Editing a nanobody against an AlpA family phage regulatory protein

Target, an AlpA family phage regulatory protein from Paraburkholderia: MSAAQSAPRASLPSEGFVCRNQLLEVIPFSASTLARRVADGSFPKPIRVSKRLNAWNVRDVRAFIDSLDANA

Starting nanobody (numbered sequentially along the chain): QVQLVESGGGLVQAGGSLRLSCAASGRISSSEIFGWFRQAPGKEREIVGAIFVVVGEIYYADSVRGRVTISRDYAQNTVYLQMNSLKPEDTAVYYCAALDSSRRGGEPYDESAWYWGQGTQVTVSS

Predicted structure:
């Protein structure tokens, strides 16, 4: 058997919402990096579902990813 | 323009089971998150669980994990909360809520982005 590859990151769905754990599988941030960038505005803010559950609209996440490809 | 109607509440003995339904009308079929919340007398409203419809992920609060199941009938536009092994501390008004994919983070009144039902009372006697 060949050596196992690193676990692939989950693909971002075409629409809907993702929770933090799903988001961290798509974006290469630690949980603390995500929290900091949300707080300082360098990553899209979530919708707060509850005190312990946030959701990100996939459209916002995709726009962020697209902006990385377009950086100068 | 979205309405949610909960049903299935009532009085039940401790250790019993109850199935709540949340029927949706309007544009709820395009909603991407359905949630169940509850509020006991004198307490803040708390999440019971939620389903992220597109990705199929379901969240359960720790206080109910292992005792509840959320399911969805997409064709009937209905979300269910099956509750088992009920305890007196589960006594509360239970609310269904929905959030569709048009909602974005950072908008004013993020908590008001949800559509809420009127609630259904669940009472668990000891």
């Amino acid at each position: 058997m060949s050596a196992a590859q690193s676990a692939p990151r989950a693909s971002l769905p075409s629409e809907g919402f993702v929770c933090r754990n799903q988001l961290l599988e798509v974006i290469p941030f630690s949980a603390s990096t995500l929290a900091r960038r949300v707080a300082d505005g360098s990553f899209p803010k979530p919708i707060r579902v509850s005190k312990r559950l946030n959701a990100w609209n996939v459209r916002d996440v995709r726009a962020f990813i697209d902006s990385l490809d377009a950086n100068a | 323009q979205v309405q949610l109607v909960e049903s299935g509440g009532g009085l039940v003995q401790a250790g019993g089971s109850l199935r709540l339904s949340c029927a949706a009308s309007g544009r709820i079929s395009s909603s991407e998150i359905f949630g169940w919340f509850r509020q006991a007398p004198g307490k803040e409203r708390e999440i019971v669980g939620a389903i992220f419809v597109v990705v199929g992920e379901i969240y359960y609060a720790d206080s109910v994990r292992g005792r509840v199941t959320i399911s969805r009938d997409y064709a009937q536009n209905t979300v269910y909360l099956q509750m088992n092994s009920l305890k007196p501390e589960d006594t509360a008004v239970y609310y269904c809520a929905a959030l569709d994919s048009s909602r974005r983070g950072g908008e004013p009144y993020d908590e008001s982005a949800w559509y809420w039902g009127q609630g259904t009372q669940v009472t668990v006697s000891s």

Every structure and binding outcome here is computed, not measured by experiment.

Step 1. Problem: In the binder's CDR2, V54 rests against the target's E15. Would you expect V54A to push the predicted affinity up or down? Solution: Up. A54 touches the target's P13 instead, and the binder's Y109 gains a contact with target R48. A smaller side chain probably fits more easily beside this target loop. The variant becomes the parent sequence, the best design so far, on which further edits are made.

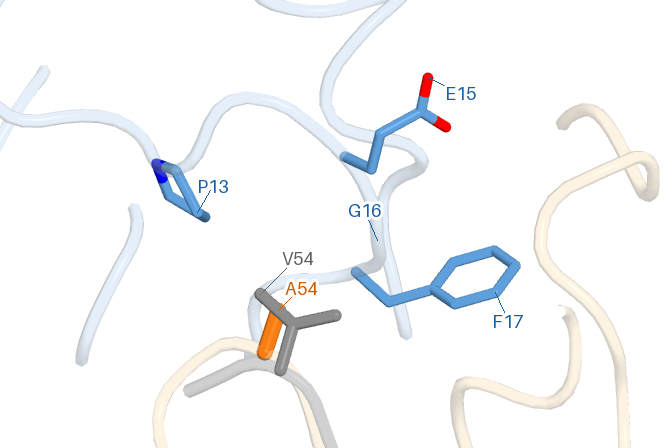
V54A near target P13, E15, G16 and F17, with the old side chain in gray, the new one in orange and target residues in blue. These views use one predicted model apiece and draw its polar contacts as dashes; the text counts only contacts that most of the models share.

Step 2. Problem: The binder's S101, in CDR3, makes backbone hydrogen bonds to target N57 and R59. Does S101W improve predicted binding? Solution: No, it makes it worse. The tryptophan lies against target F17, I47 and N57, but the hydrogen bonds disappear. Binder S31 gains target E15, while binder E32 loses target G16 and F17, and binder E57 loses target Q22. The bulky ring may push the loop out of position. The edit is dropped.

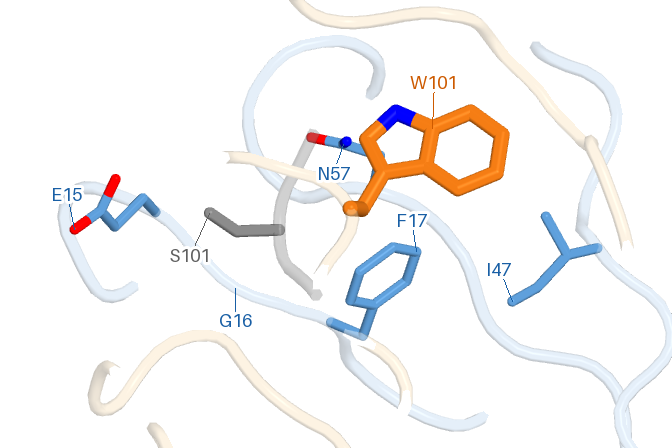
S101W with target E15, G16, F17, I47 and N57.

Step 3. Problem: The binder's I33, in CDR1, touches target F17. Claim: the I33L variant is a better predicted binder than the parent sequence. Agree or disagree? Solution: Agree, it is modelled to bind better. L33 still meets F17, while binder S31 gains target E15 and binder E32 leaves target G16 and F17. Leucine branches farther from the backbone than isoleucine, which may suit this spot, though the contacts do not settle the reason. I33L joins the parent sequence.

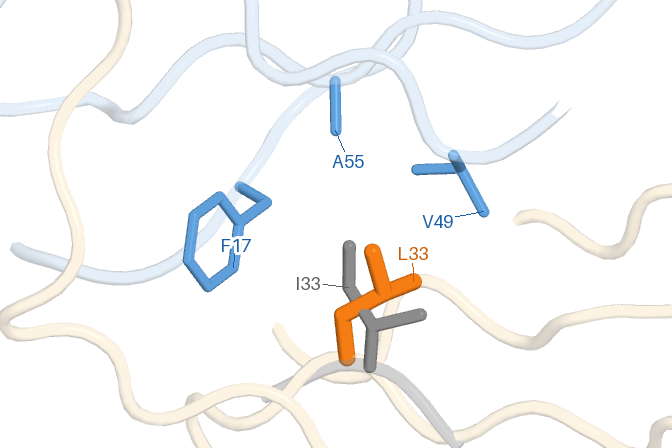
I33L with target F17, V49 and A55.

Step 4. Problem: The binder's A54 sits against target P13. In your view, does A54L raise or lower the predicted affinity? Solution: It lowers it sharply. L54 also touches P13, so the contacts alone do not explain the drop. Since alanine outperforms both valine and leucine, room here is probably limited. A54 stays.

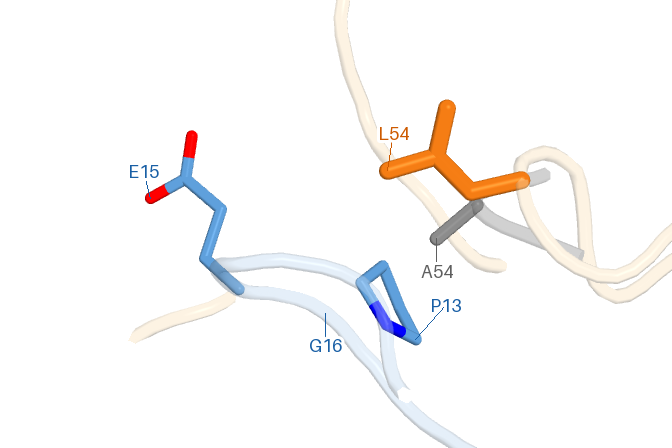
A54L with target P13, E15 and G16.

Step 5. Problem: The binder's S31, in CDR1, touches target E15, and its F52, in CDR2, spans target F17, V18, C19, L53 and A55. Does S31D/F52L improve predicted binding? Solution: No, it makes it far worse. The variant has no reliably modelled position on the target, so its contacts cannot be read. Aspartate might repel E15, and leucine might cover less of the hydrophobic patch, but this step cannot separate the two. Neither edit is kept.

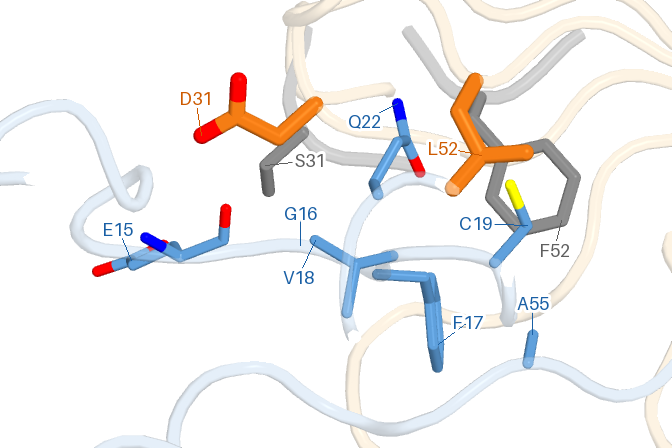
S31D/F52L with target E15, G16, F17, V18, C19, Q22 and A55.

Step 6. Problem: The binder's G56, in CDR2, has no lasting contact with the target. Claim: the G56D variant is expected to bind better than the parent sequence. Agree or disagree? Solution: Disagree; the prediction is about equal. D56 finds no steady partner either, so the added charge probably stays in solvent. The parent sequence keeps G56.

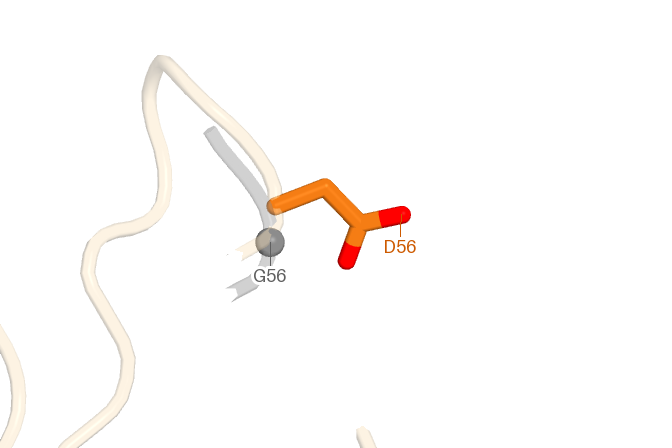
G56D, with no target residue close enough to be drawn.

Step 7. Problem: In CDR3, the binder's L99 lies against target F17 and I47. Which way would you expect L99Y to move the predicted affinity? Solution: Neither direction, it seems. Tyrosine meets the same two residues, and binder E32 regains target G16 and F17. However, binder S31 loses target E15, and binder S101 and R103 lose their backbone hydrogen bonds to target N57. The ring appears to fit, with gains and losses perhaps cancelling. L99 stays.

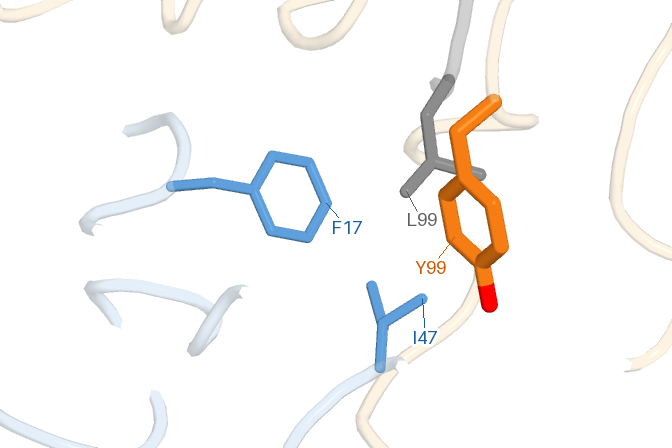
L99Y with target F17 and I47.

Step 8. Problem: The binder's Y59, in CDR2, leans on target L53. Does Y59D improve predicted binding? Solution: No, it is roughly neutral. D59 touches target S50, R52 and L53, forming hydrogen bonds to S50 and the R52 backbone and a salt bridge with R52. Binder D62 pairs with target K51, and binder L33 and I47 reach target V49. Meanwhile, binder S31, L33 and A54 lose target E15, F17 and P13, respectively. An acid suits this positively charged stretch, but the binder seems to trade one side of the site for the other. The edit is not kept.

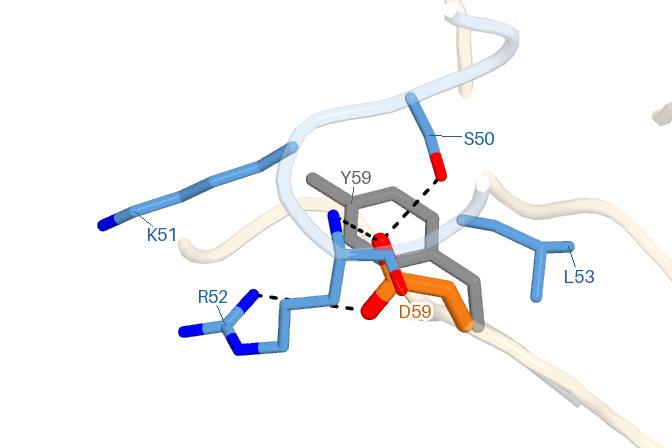
Y59D with target S50, K51, R52 and L53, the old binder laid onto the new pose.

Step 9. Problem: In the current parent sequence, binder S101 makes a backbone hydrogen bond to target N57. Claim: S101V gives a better predicted binder. Agree or disagree? Solution: Disagree; it comes out about equal. V101 keeps that bond, although binder G105 loses its backbone hydrogen bond to target D60. A backbone bond does not need serine's hydroxyl, and valine, unlike tryptophan, is probably small enough to leave it intact. S101 stays.

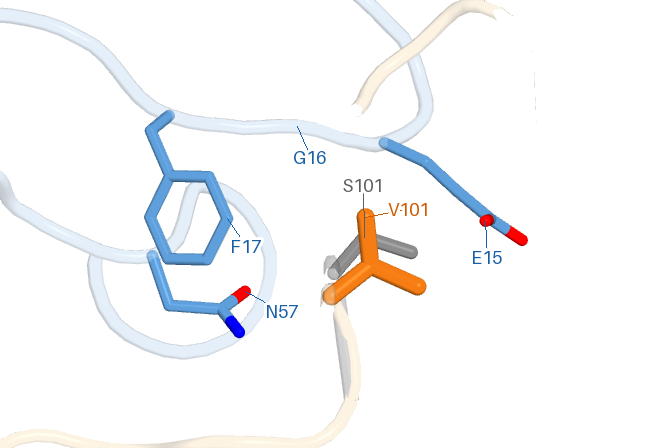
S101V with target E15, G16, F17 and N57.

Step 10. Problem: The binder's L33 touches target F17, and its S102, in CDR3, only grazes target N57. Do you think L33V/S102L pushes the predicted affinity up or down? Solution: Down, by a large margin. V33 still meets F17, while L102 has no stable contact. Binder R104 loses target R59, and binder G105 loses its hydrogen bond to target D60. Valine may fill its space poorly, or leucine may disturb CDR3, but the contacts do not show which edit is responsible. Both are dropped.

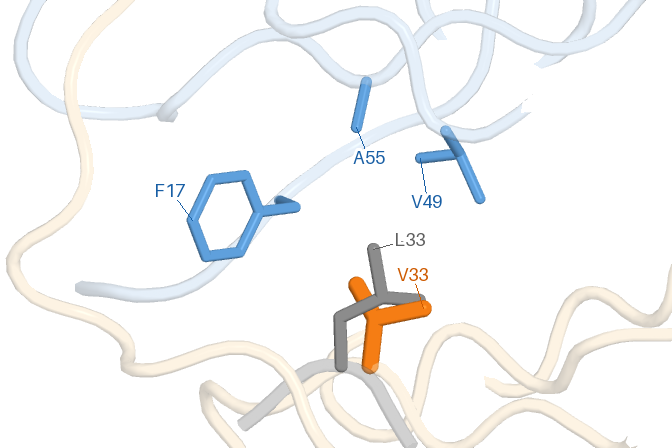
L33V, one edit of the pair, with target F17, V49 and A55.

Step 11. Problem: The binder's F52 covers target F17, V18, C19, L53 and A55. Its R104, in CDR3, touches target N57, R59 and D60, forming a salt bridge with D60 while sitting near the like-charged R59. Does F52L/R104A improve predicted binding? Solution: No, it makes it much worse. L52 reaches only F17, V18 and C19. A104 touches target F17 and makes a backbone hydrogen bond to N57, but the salt bridge is gone. Binder S101 gains target G16, while binder R103 and G105 lose their backbone bonds to N57 and D60. Reduced hydrophobic coverage and the missing charge pair could both contribute. The parent sequence is unchanged.

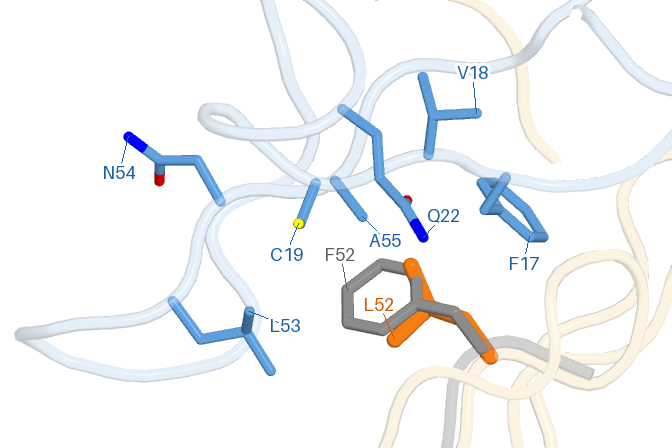
F52L, one edit of the pair, with target F17, V18, C19, Q22, L53, N54 and A55.

Step 12. Problem: In CDR1, the binder's S31 touches target E15, while its E32 has no consistent partner. Claim: the S31I/E32G variant is a better predicted binder than the parent sequence. Agree or disagree? Solution: Agree, it is computed to bind better. I31 makes no steady contact and G32 just brushes target F17, while binder R104 loses target R59 and binder G105 loses its bond to target D60. These contacts do not account for the gain. Removing E32, which began near the like-charged target E15, may help, as may glycine's flexibility, but neither edit is tested alone. Both enter the parent sequence.

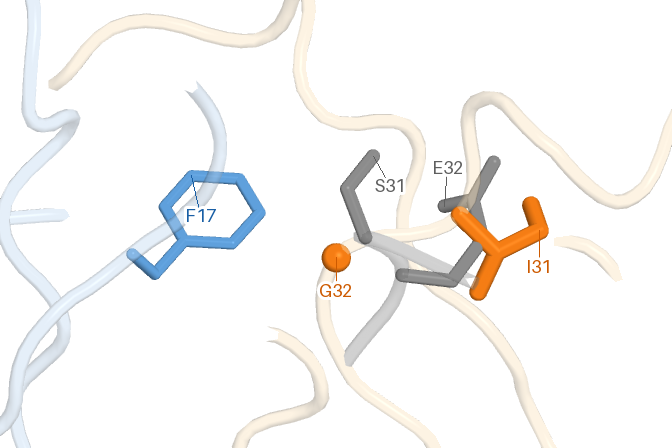
S31I/E32G with target F17, the old binder laid onto the new pose.

Step 13. Problem: The binder's F52 still lies across target F17, V18, C19, L53 and A55. Would F52A move the predicted affinity up or down? Solution: Down. A52 makes only a faint contact with F17. Binder E57 gains hydrogen bonds to the backbone of target C19 and Q22, and binder V55 loses Q22. The new polar bonds apparently cannot replace the hydrophobic surface buried by the ring. F52 stays.

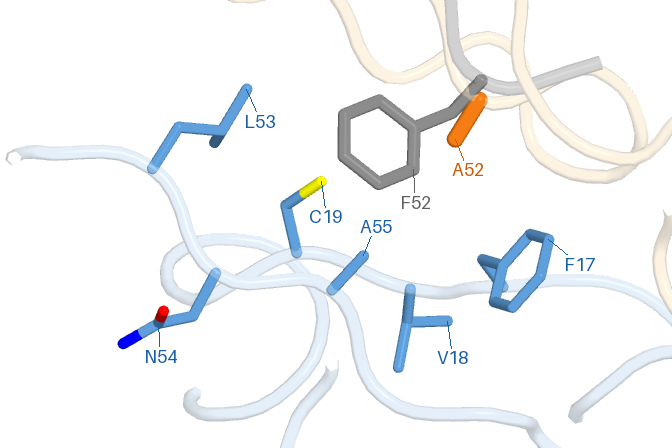
F52A with target F17, V18, C19, L53, N54 and A55.

Step 14. Problem: The binder's E57, in CDR2, lightly brushes target C19. Does E57T improve predicted binding? Solution: No, it is roughly neutral. T57 sits against target Q22 and forms a hydrogen bond with it, while binder R104 loses target N57. Threonine suits glutamine's amide, but such a bond may do little more than replace one to water. The edit is not carried forward.

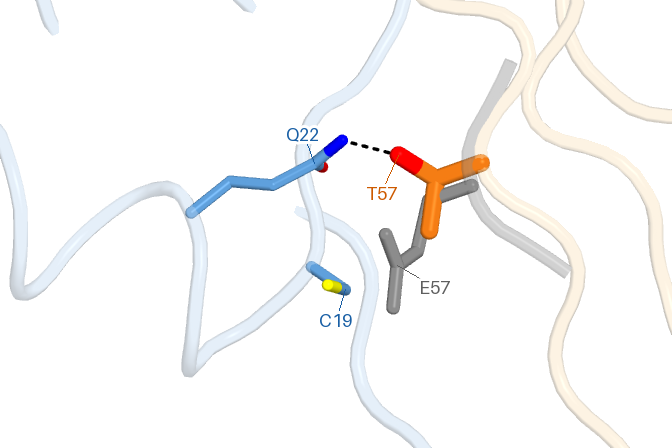
E57T with target C19 and Q22.

Step 15. Problem: The binder's I28, in CDR1, has no regular target contact, and its E57 grazes target C19. Claim: I28T/E57T is expected to bind better than the parent sequence. Agree or disagree? Solution: Disagree; the prediction is about equal. T57 again touches and hydrogen-bonds to target Q22, and T28 remains without a partner. Since E57T alone is also neutral, I28T seems to add little. Neither is kept.

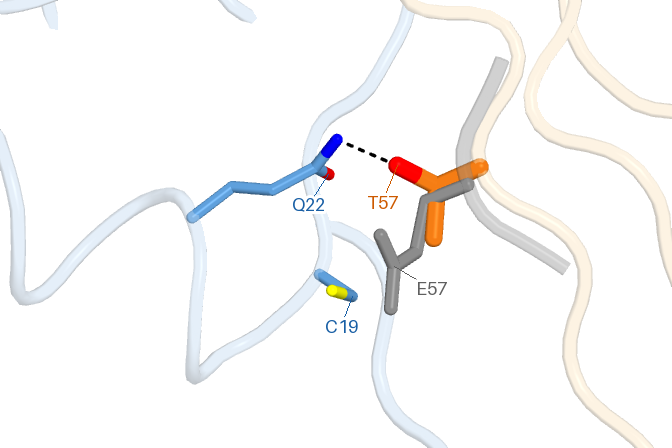
E57T, one edit of the pair, with target C19 and Q22.

Step 16. Problem: The binder's F52 bridges target F17, V18 and C19 on one side and L53 and A55 on the other. What is your guess for F52L alone: does the predicted affinity rise or fall? Solution: It falls. L52 keeps the first group and loses the second, although binder L33 gains target V49. Leucine is hydrophobic but seems too small to span the patch. This suggests F52L contributes to the larger drops in steps 5 and 11, though those use an earlier parent sequence. F52 is retained.

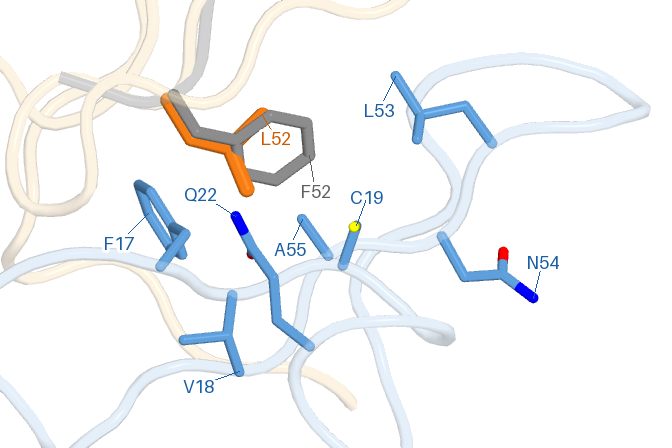
F52L with target F17, V18, C19, Q22, L53, N54 and A55.

Step 17. Problem: The binder's V53, in CDR2, makes no persistent contact with the target. Does V53I improve predicted binding? Solution: No, it is roughly neutral. I53 also lacks a steady partner, so the extra carbon probably adds nothing to the interface. V53 stays.

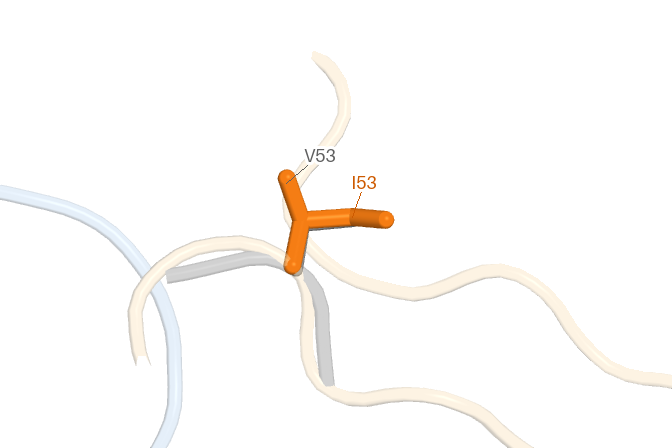
V53I, with no target residue near enough to be drawn.

The best design is the one from step 12, carrying S31I/E32G/I33L/V54A. It is predicted to bind far better than the starting nanobody, with a confidently modelled interface.

Final sequence: QVQLVESGGGLVQAGGSLRLSCAASGRISSIGLFGWFRQAPGKEREIVGAIFVAVGEIYYADSVRGRVTISRDYAQNTVYLQMNSLKPEDTAVYYCAALDSSRRGGEPYDESAWYWGQGTQVTVSS

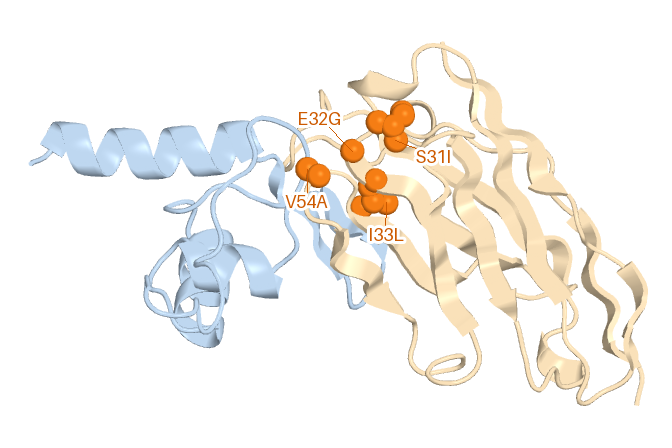
The whole final complex, with the target in pale blue, the binder in pale orange and side chains that differ from the start as orange spheres.

Against this target, the predictions favor a large aromatic side chain at binder position 52, where phenylalanine covers target F17, V18, C19, L53 and A55. They favor a small one at binder position 54, beside target P13. Binder position 99 accepts leucine or tyrosine against target F17 and I47. Binder position 59 accepts either tyrosine on target L53 or aspartate paired with target R52. In CDR1, leucine is preferred to isoleucine at position 33, and I31 with G32 is favored as a pair, although none of these three holds a firm contact in the final model.

In CDR3, the backbone of binder S101 and R103 bonds to target N57, and position 101 tolerates the compact serine or valine. Binder R104 forms a salt bridge with target D60, though its value is never tested alone. The remaining contacts come from unedited binder residues: I47 with target S50, V55 with target P13 and Q22, D62 with target R52, and W114 with target V49.

The predictions argue against shrinking binder F52, adding bulk at binder position 54, placing tryptophan at 101, or combining L33V with S102L. The edits tried at binder positions 28, 53, 56 and 57 make little predicted difference, and extra hydrogen bonds or salt bridges do not by themselves signal a better design.